# Fitting a nanobody to a staphylococcal phage protein

A helical glutamine stands out on this target, a phage protein from Staphylococcus: the starting nanobody both rests against it and hydrogen-bonds to it. Every effect on binding described here is a computational judgment drawn from a predicted structure, and neither structures nor outcomes are measured.

Target: MNTDTLCRMLMEEDYQFTDEGYEIVVSLYGKEVVIKDDTTVYEMIYDDVKKIAYDVTDVMIELQNVTPN

Starting nanobody: QVQLQESGGGLVQAGGSLTLSCAVSGLTDSLRNVGWFRQAPGKEREFVAAIGLRIGIPYYTDSVKGRFTISRDNAKNTVFLQMNSLKPEDTAVYYCAAADRGRQRPVRDPNGYDYWGQGTQVTVSS

The two are predicted to dock like this:
């Protein structure tokens, strides 16, 4: 997976995040969205669920499904 | 300030097509995304589609995927909603809206949009 491209897109869209190596933690609405590079997919973990994203665009789209509650 | 003006609404038969336009003017460099919302009588305003103004990622509500296409011109001053295979349940007032860079909320959340057009009526007859 291309984590450098993910970080660039997160910066362009003004997300707050930390790059912790093999995972990226996005801060949204007082929540954390953990994004793990699992070789062929990204795993996204938030609100006690796990979602699969197949590329960086899918990650960006899924981030819009995170809600402030 | 930012001003939004919708156009392209009208009456169309089911199965038909319309293109809505949202002309965006003013201090547009501060905008993150433009979205389309719709409101039918007696219902809450609902999300239809949005497009990011920097990267151009489109977002759609499930009921319009494959039928509607949101796009933007190269100057980023006009956002289009191409509506194909229209159904009577698509009948609504359609609003365009724009969100500032400084507010991070979901593109589907109308409370995340700072500027709104006056709306354009779309009516789909059987």
């Amino acid at each position: 997976m291309n984590t450098d491209t993910l970080c660039r897109m997160l910066m362009e869209e003004d997300y707050q995040f930390t790059d912790e190596g093999y995972e990226i933690v996005v801060s949204l609405y007082g929540k954390e969205v953990v994004i793990k590079d699992d070789t062929t997919v990204y795993e996204m973990i938030y609100d006690d669920v796990k979602k699969i994203a197949y590329d960086v665009t899918d990650v960006m789209i899924e981030l819009q499904n995170v809600t402030p509650n | 300030q930012v001003q939004l003006q919708e156009s392209g609404g009208g009456l169309v038969q089911a199965g038909g097509s319309l293109t809505l336009s949202c002309a965006v003017s003013g201090l547009t460099d501060s905008l993150r995304n433009v979205g389309w919302f719709r409101q039918a009588p007696g219902k809450e305003r609902e999300f239809v589609a949005a497009i990011g103004l920097r990267i151009g990622i489109p977002y759609y509500t499930d009921s319009v995927k494959g039928r509607f296409t949101i796009s933007r011109d190269n100057a980023k001053n006009t956002v289009f909603l191409q509506m194909n295979s229209l159904k009577p349940e698509d009948t609504a007032v359609y609003y365009c809206a724009a969100a500032d860079r400084g507010r991070q909320r979901p593109v589907r959340d109308p409370n995340g949009y700072d500027y709104w057009g006056q709306g354009t009526q779309v009516t789909v007859s059987s």

Numbering is sequential along each chain and follows no antibody scheme. The glutamine is target Gln64, met by the binder's Tyr59 in CDR2 and Val107 and Arg108 in CDR3. Binder Ile55 and Ile57 cover target Met9, while binder Arg54 and Arg101 pair with target Asp14. Each trial is compared with the template, the best design so far.

## 1. Position 103

Proline in place of Arg103 is predicted to boost binding and enters the template. Neither CDR3 residue touches the target steadily. Binder Gln104 gains a hydrogen bond to target Gln64, while binder Arg54 loses its bonds to target Glu12 and Asp14. Proline may act indirectly by stiffening the loop.

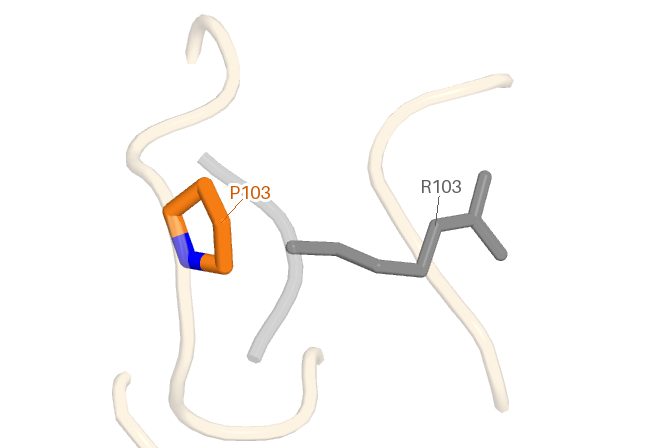
Proline (orange) in place of Arg103 (gray), with the old binder laid onto the new pose and no target residue (blue in other close-ups) near enough to draw. Here and below, any dashes link polar atoms that lie close in one sampled model; the text counts only contacts that most of the models share.

## 2. Positions 57, 58 and 106

Valine in place of Ile57, with threonine in place of both Pro58 and Pro106, gives a large predicted loss. In the template, Ile57 lies against target Met9, Met60 and Ile61, Pro58 grazes target Ile61, and Pro106 rests on target Tyr29 and Pro68. The variant cannot be placed reliably, so weakened nonpolar packing is only a possible cause.

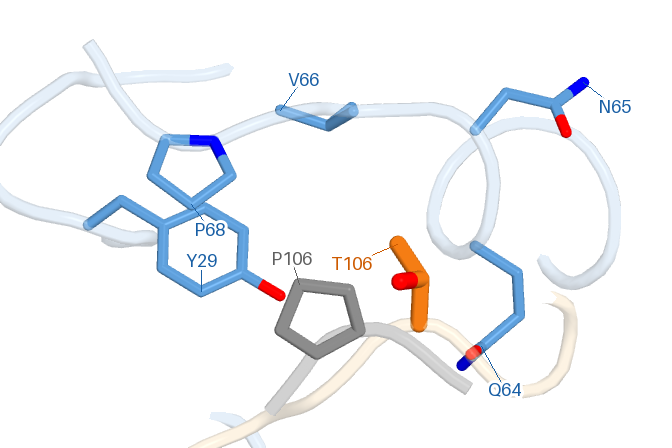
Threonine in place of Pro106, near target Tyr29, Gln64 and Pro68.

## 3. Position 107

Glutamine in place of Val107 is computed to be neutral, and valine stays. Both lean on target Gln64, but the hydrogen bonds to it from this position's backbone and from binder Gln104 disappear. New packing between binder Arg32 and target Asp14 may compensate.

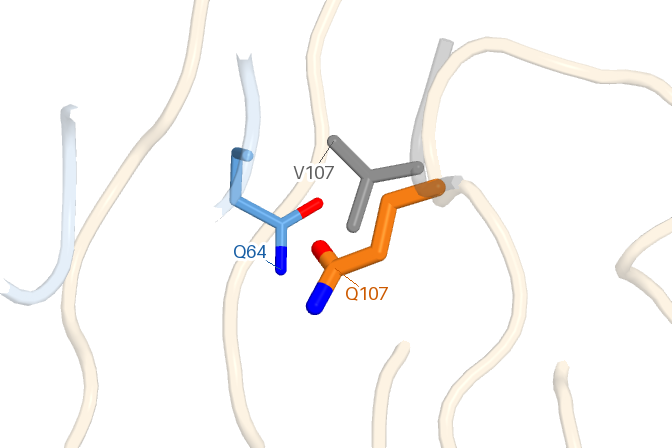
Glutamine in place of Val107, beside target Gln64.

## 4. Positions 101, 104 and 108

With tryptophan in place of Arg101, aspartate in place of Gln104 and asparagine in place of Arg108, the design underperforms badly in silico. The original CDR3 residues supply, respectively, a salt bridge to target Asp14, hydrogen bonds to target Glu13 and Gln64, and a hydrogen bond to target Asn65. No dependable complex emerges; a more negative loop probably suits this acidic site poorly.

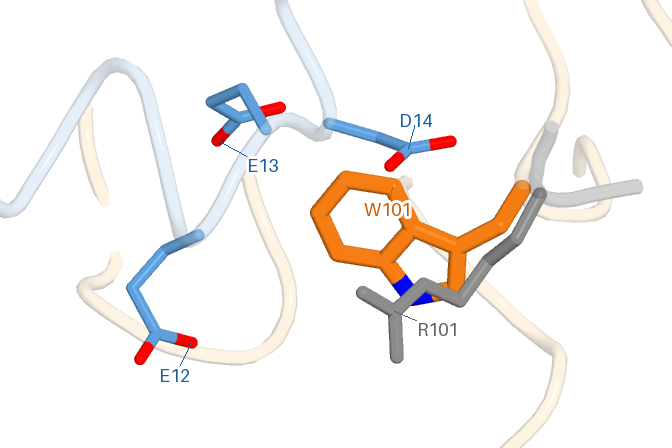
Tryptophan in place of Arg101, near target Glu12, Glu13 and Asp14.

## 5. Position 106

Threonine in place of Pro106, now alone, is predicted to diminish binding sharply. The binder's placement becomes uncertain. In this template, the proline ring may matter for its fit against target Tyr29 and Pro68 or for restraining CDR3.

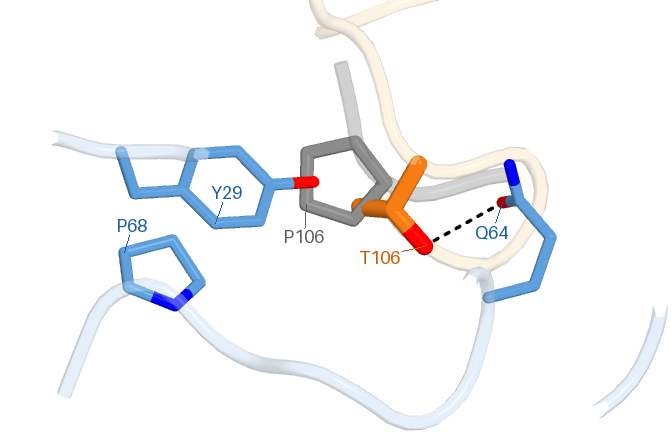
Threonine in place of Pro106, with target Tyr29, Gln64 and Pro68.

## 6. Position 59

Histidine in place of Tyr59 is computed to be strongly unfavorable. Tyrosine lies across target Ile61 and Gln64. A smaller, more polar ring may cover that helix less well, although the variant's model is too uncertain to show this.

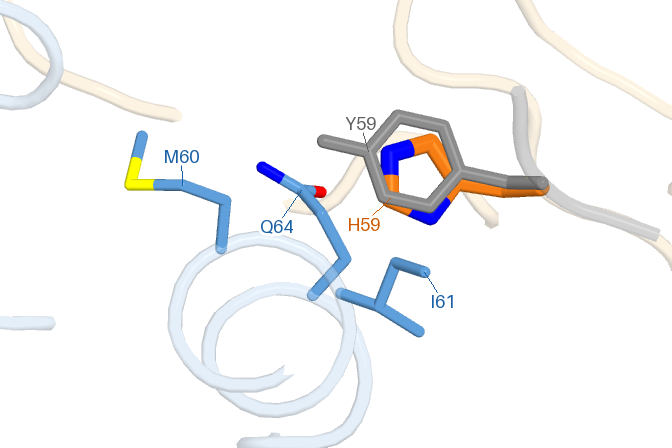
Histidine in place of Tyr59, near target Met60, Ile61 and Gln64.

## 7. Positions 55, 101 and 104

Arginine in place of Ile55, lysine in place of Arg101 and phenylalanine in place of Gln104 bring a steep predicted loss. The template's Ile55 nestles against target Met9, Glu12 and Glu13, and its Gln104 adds packing on target Tyr15 and Leu28 to its hydrogen bonds. Phenylalanine cannot make those side-chain bonds, and lysine keeps arginine's charge without its shape. No credible arrangement is found, so extra positive charge appears insufficient here.

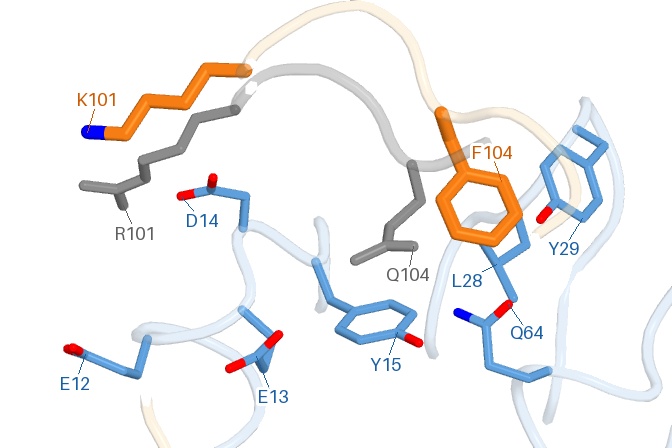
Phenylalanine in place of Gln104 and lysine in place of Arg101, laid onto the earlier pose near target Glu13, Asp14, Tyr15 and Gln64.

## 8. Positions 32, 59 and 107

Aspartate in place of Arg32, phenylalanine in place of Tyr59 and leucine in place of Val107 together underperform severely in silico. Arg32, in CDR1, forms a salt bridge with target Asp14, which aspartate would likely repel. The other mutations alter the packing around target Gln64, and without a trustworthy structure the cause remains open.

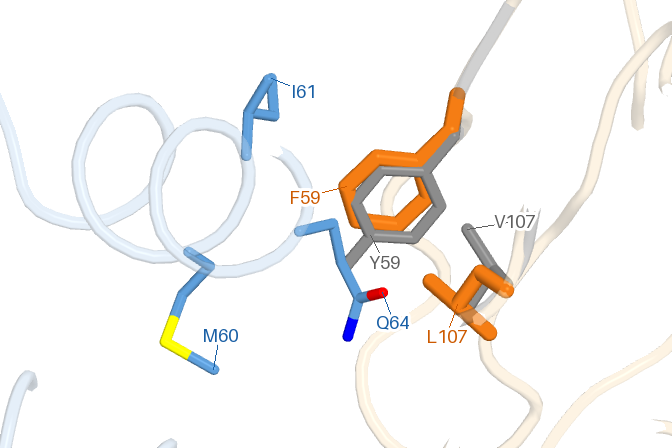
Phenylalanine in place of Tyr59 and leucine in place of Val107, laid onto the earlier pose by target Met60, Ile61 and Gln64.

## 9. Positions 32, 59 and 105

Leucine in place of Arg32, arginine in place of Tyr59 and asparagine in place of Arg105 are predicted to diminish binding greatly. Binder Arg105 only brushes target Tyr29 and Gln64. Losing the charge pair with target Asp14 and the ring over target Ile61 seems more consequential, though the new contacts are unresolved.

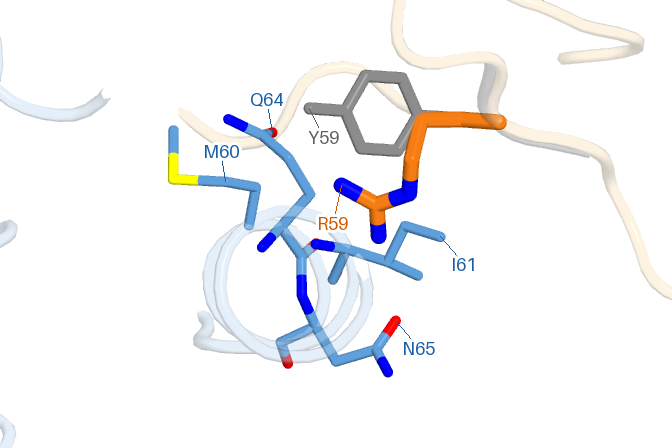
Arginine in place of Tyr59, laid onto the earlier pose near target Ile61, Gln64 and Asn65.

## 10. Positions 52, 57 and 106

With serine in place of Gly52, valine in place of Ile57 and threonine in place of Pro106, the design outperforms the template in silico, and all three mutations carry forward. Ser52 hydrogen-bonds to target Glu13, where glycine had no lasting contact. Val57 trades target Met9 for target Thr57, and the backbone of binder Thr106 bonds to target Tyr29.

Thr106 gives a predicted loss alone and alongside Val57 and Thr58, so context matters. Ser52 may anchor an arrangement that accommodates it, but serine is never tested alone.

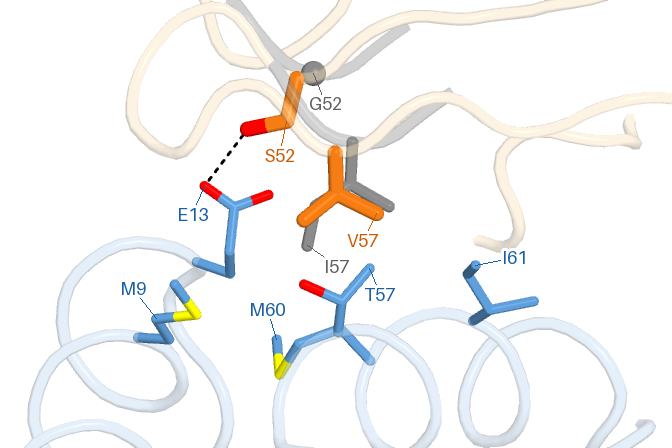
Valine in place of Ile57 and serine in place of Gly52, with target Met9, Glu13, Thr57, Met60 and Ile61.

## 11. Position 112

Serine in place of Gly112 leaves predicted binding about level and is not kept. Neither CDR3 residue engages the target. Binder Gln104 loses its hydrogen bonds to target Glu13 and Gln64, so the contacts do not explain the even result.

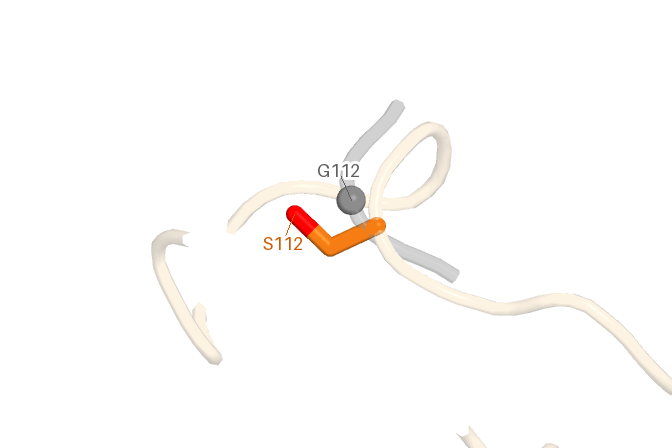
Serine in place of Gly112, with no target residue close enough to draw.

## 12. Positions 99, 109 and 111

Methionine in place of Ala99, asparagine in place of Asp109 and aspartate in place of Asn111 yield a predicted gain and join the template. None of these CDR3 positions contacts the target consistently in either design. Binder Gln104 recovers packing against target Leu28, lost in trial 10, perhaps through a shift in the loop.

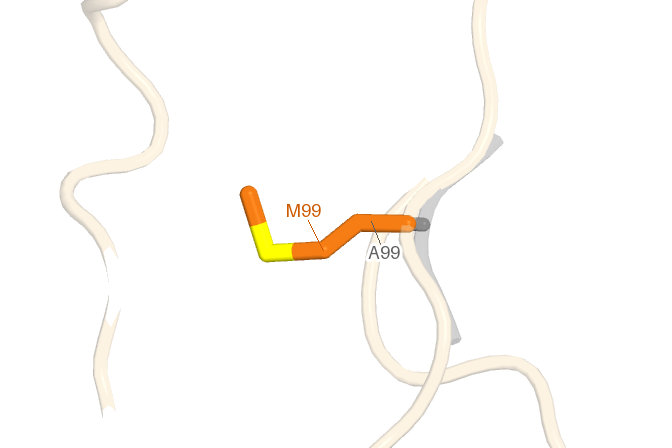
Methionine in place of Ala99, with no target residue within drawing range.

## 13. Position 54

Aspartate in place of Arg54 is computed to be highly unfavorable. The CDR2 arginine merely skims target Glu12 and Glu13, but aspartate sets a negative charge beside both, making repulsion the likely cause. Binder Gly102 also loses its backbone bond to target Asp14.

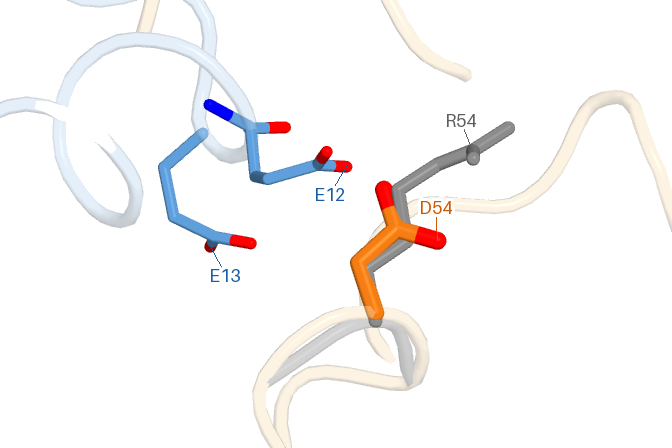
Aspartate in place of Arg54, beside target Glu12 and Glu13.

## 14. Position 105

Lysine in place of Arg105 is predicted to boost binding and is adopted. Both touch the target only lightly, so the benefit may come through neighbors: binder Pro103 now packs against target Gln16, and binder Gln104 hydrogen-bonds to it, leaving target Glu13. Binder Arg32 exchanges its salt bridge with target Asp14 for a bond to the Glu13 backbone.

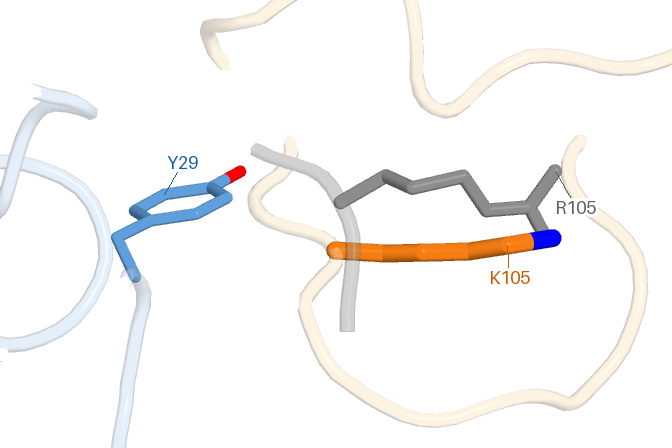
Lysine in place of Arg105, beside target Tyr29.

## 15. Positions 33, 59 and 109

Valine in place of Asn33, lysine in place of Tyr59 and glutamine in place of Asn109 produce a heavy predicted loss. In the template, Asn33 hardly reaches target Glu13, while Asn109 now hydrogen-bonds to target Tyr29. Disturbing that bond or removing the Tyr59 ring could explain why no convincing complex appears.

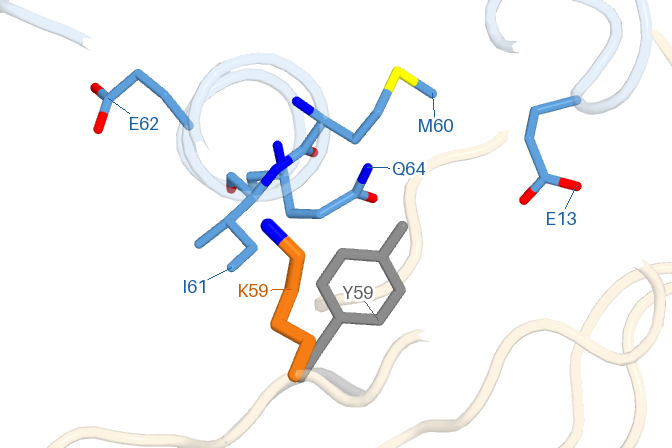
Lysine in place of Tyr59, laid onto the earlier pose near target Met60, Ile61 and Gln64.

## 16. Positions 52, 58 and 104

Tyrosine in place of Ser52, tryptophan in place of Pro58 and leucine in place of Gln104 underperform in silico by a wide margin. Binder Gln104 bonds to target Gln16 and the backbone of target Ser27 and Tyr29, which a leucine side chain cannot do. The large rings may also crowd target Glu13 and Ile61, though the variant's position is unsettled.

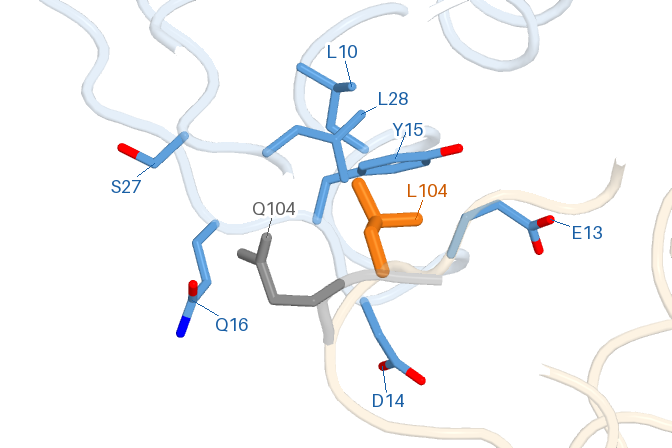
Leucine in place of Gln104, laid onto the earlier pose near target Tyr15, Gln16, Ser27 and Leu28.

## 17. Positions 54, 57 and 59

Isoleucine in place of Arg54, glycine in place of Val57 and phenylalanine in place of Tyr59 are computed to be very unfavorable. Phe59 still covers target Ile61 and Gln64, but Ile54 and Gly57 make no stable contact. Binder Ser52 releases target Glu13, and binder Ile55 leaves target Met9 and Glu12, suggesting that CDR2 slips.

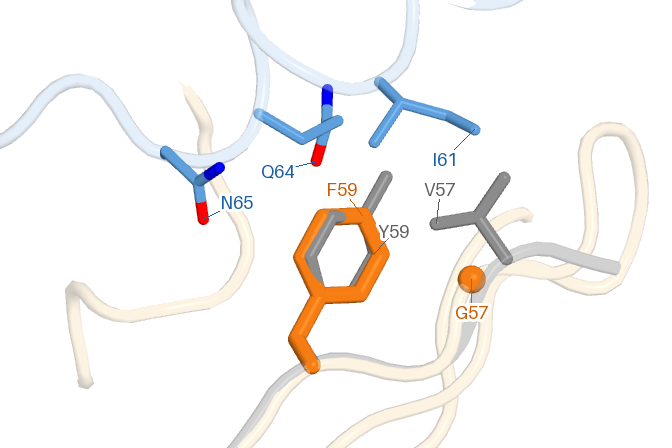
Phenylalanine in place of Tyr59 and glycine in place of Val57, with the old binder laid onto the new pose near target Ile61, Gln64 and Asn65.

## The resulting design

The best design comes from trial 14 and far outperforms the start in silico. It carries Ser52, Val57, Met99, Pro103, Lys105, Thr106, Asn109 and Asp111.

Final nanobody: QVQLQESGGGLVQAGGSLTLSCAVSGLTDSLRNVGWFRQAPGKEREFVAAISLRIGVPYYTDSVKGRFTISRDNAKNTVFLQMNSLKPEDTAVYYCAAMDRGPQKTVRNPDGYDYWGQGTQVTVSS

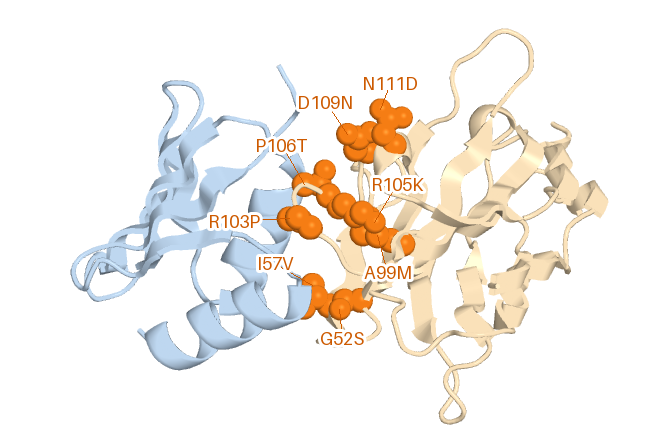
The final complex, with the target pale blue, the binder pale orange and side chains that differ from the start as orange spheres.

The predictions favor positive or hydrogen-bonding partners for the target's acidic stretch: binder Arg32 and Ser52 at Glu13, and binder Arg101 at Asp14. Over the target's helices they favor aliphatic side chains at binder positions 55 and 57 and tyrosine at 59, although phenylalanine there is never tested alone.

In CDR3, the favored design sets Pro103 and a polar Gln104 against target Gln16, and the small polar Thr106 and Asn109 against target Tyr29. Its Val107 and Arg108 hold target Gln64 and Asn65.

The predictions argue against aspartate at binder position 54, histidine at 59, and Thr106 without its accompanying CDR2 mutations. Less certainly, because the evidence comes from combined mutations, they discourage added negative charge at 32 or 104, a nonpolar side chain at 104, bulk at 52 and glycine at 57.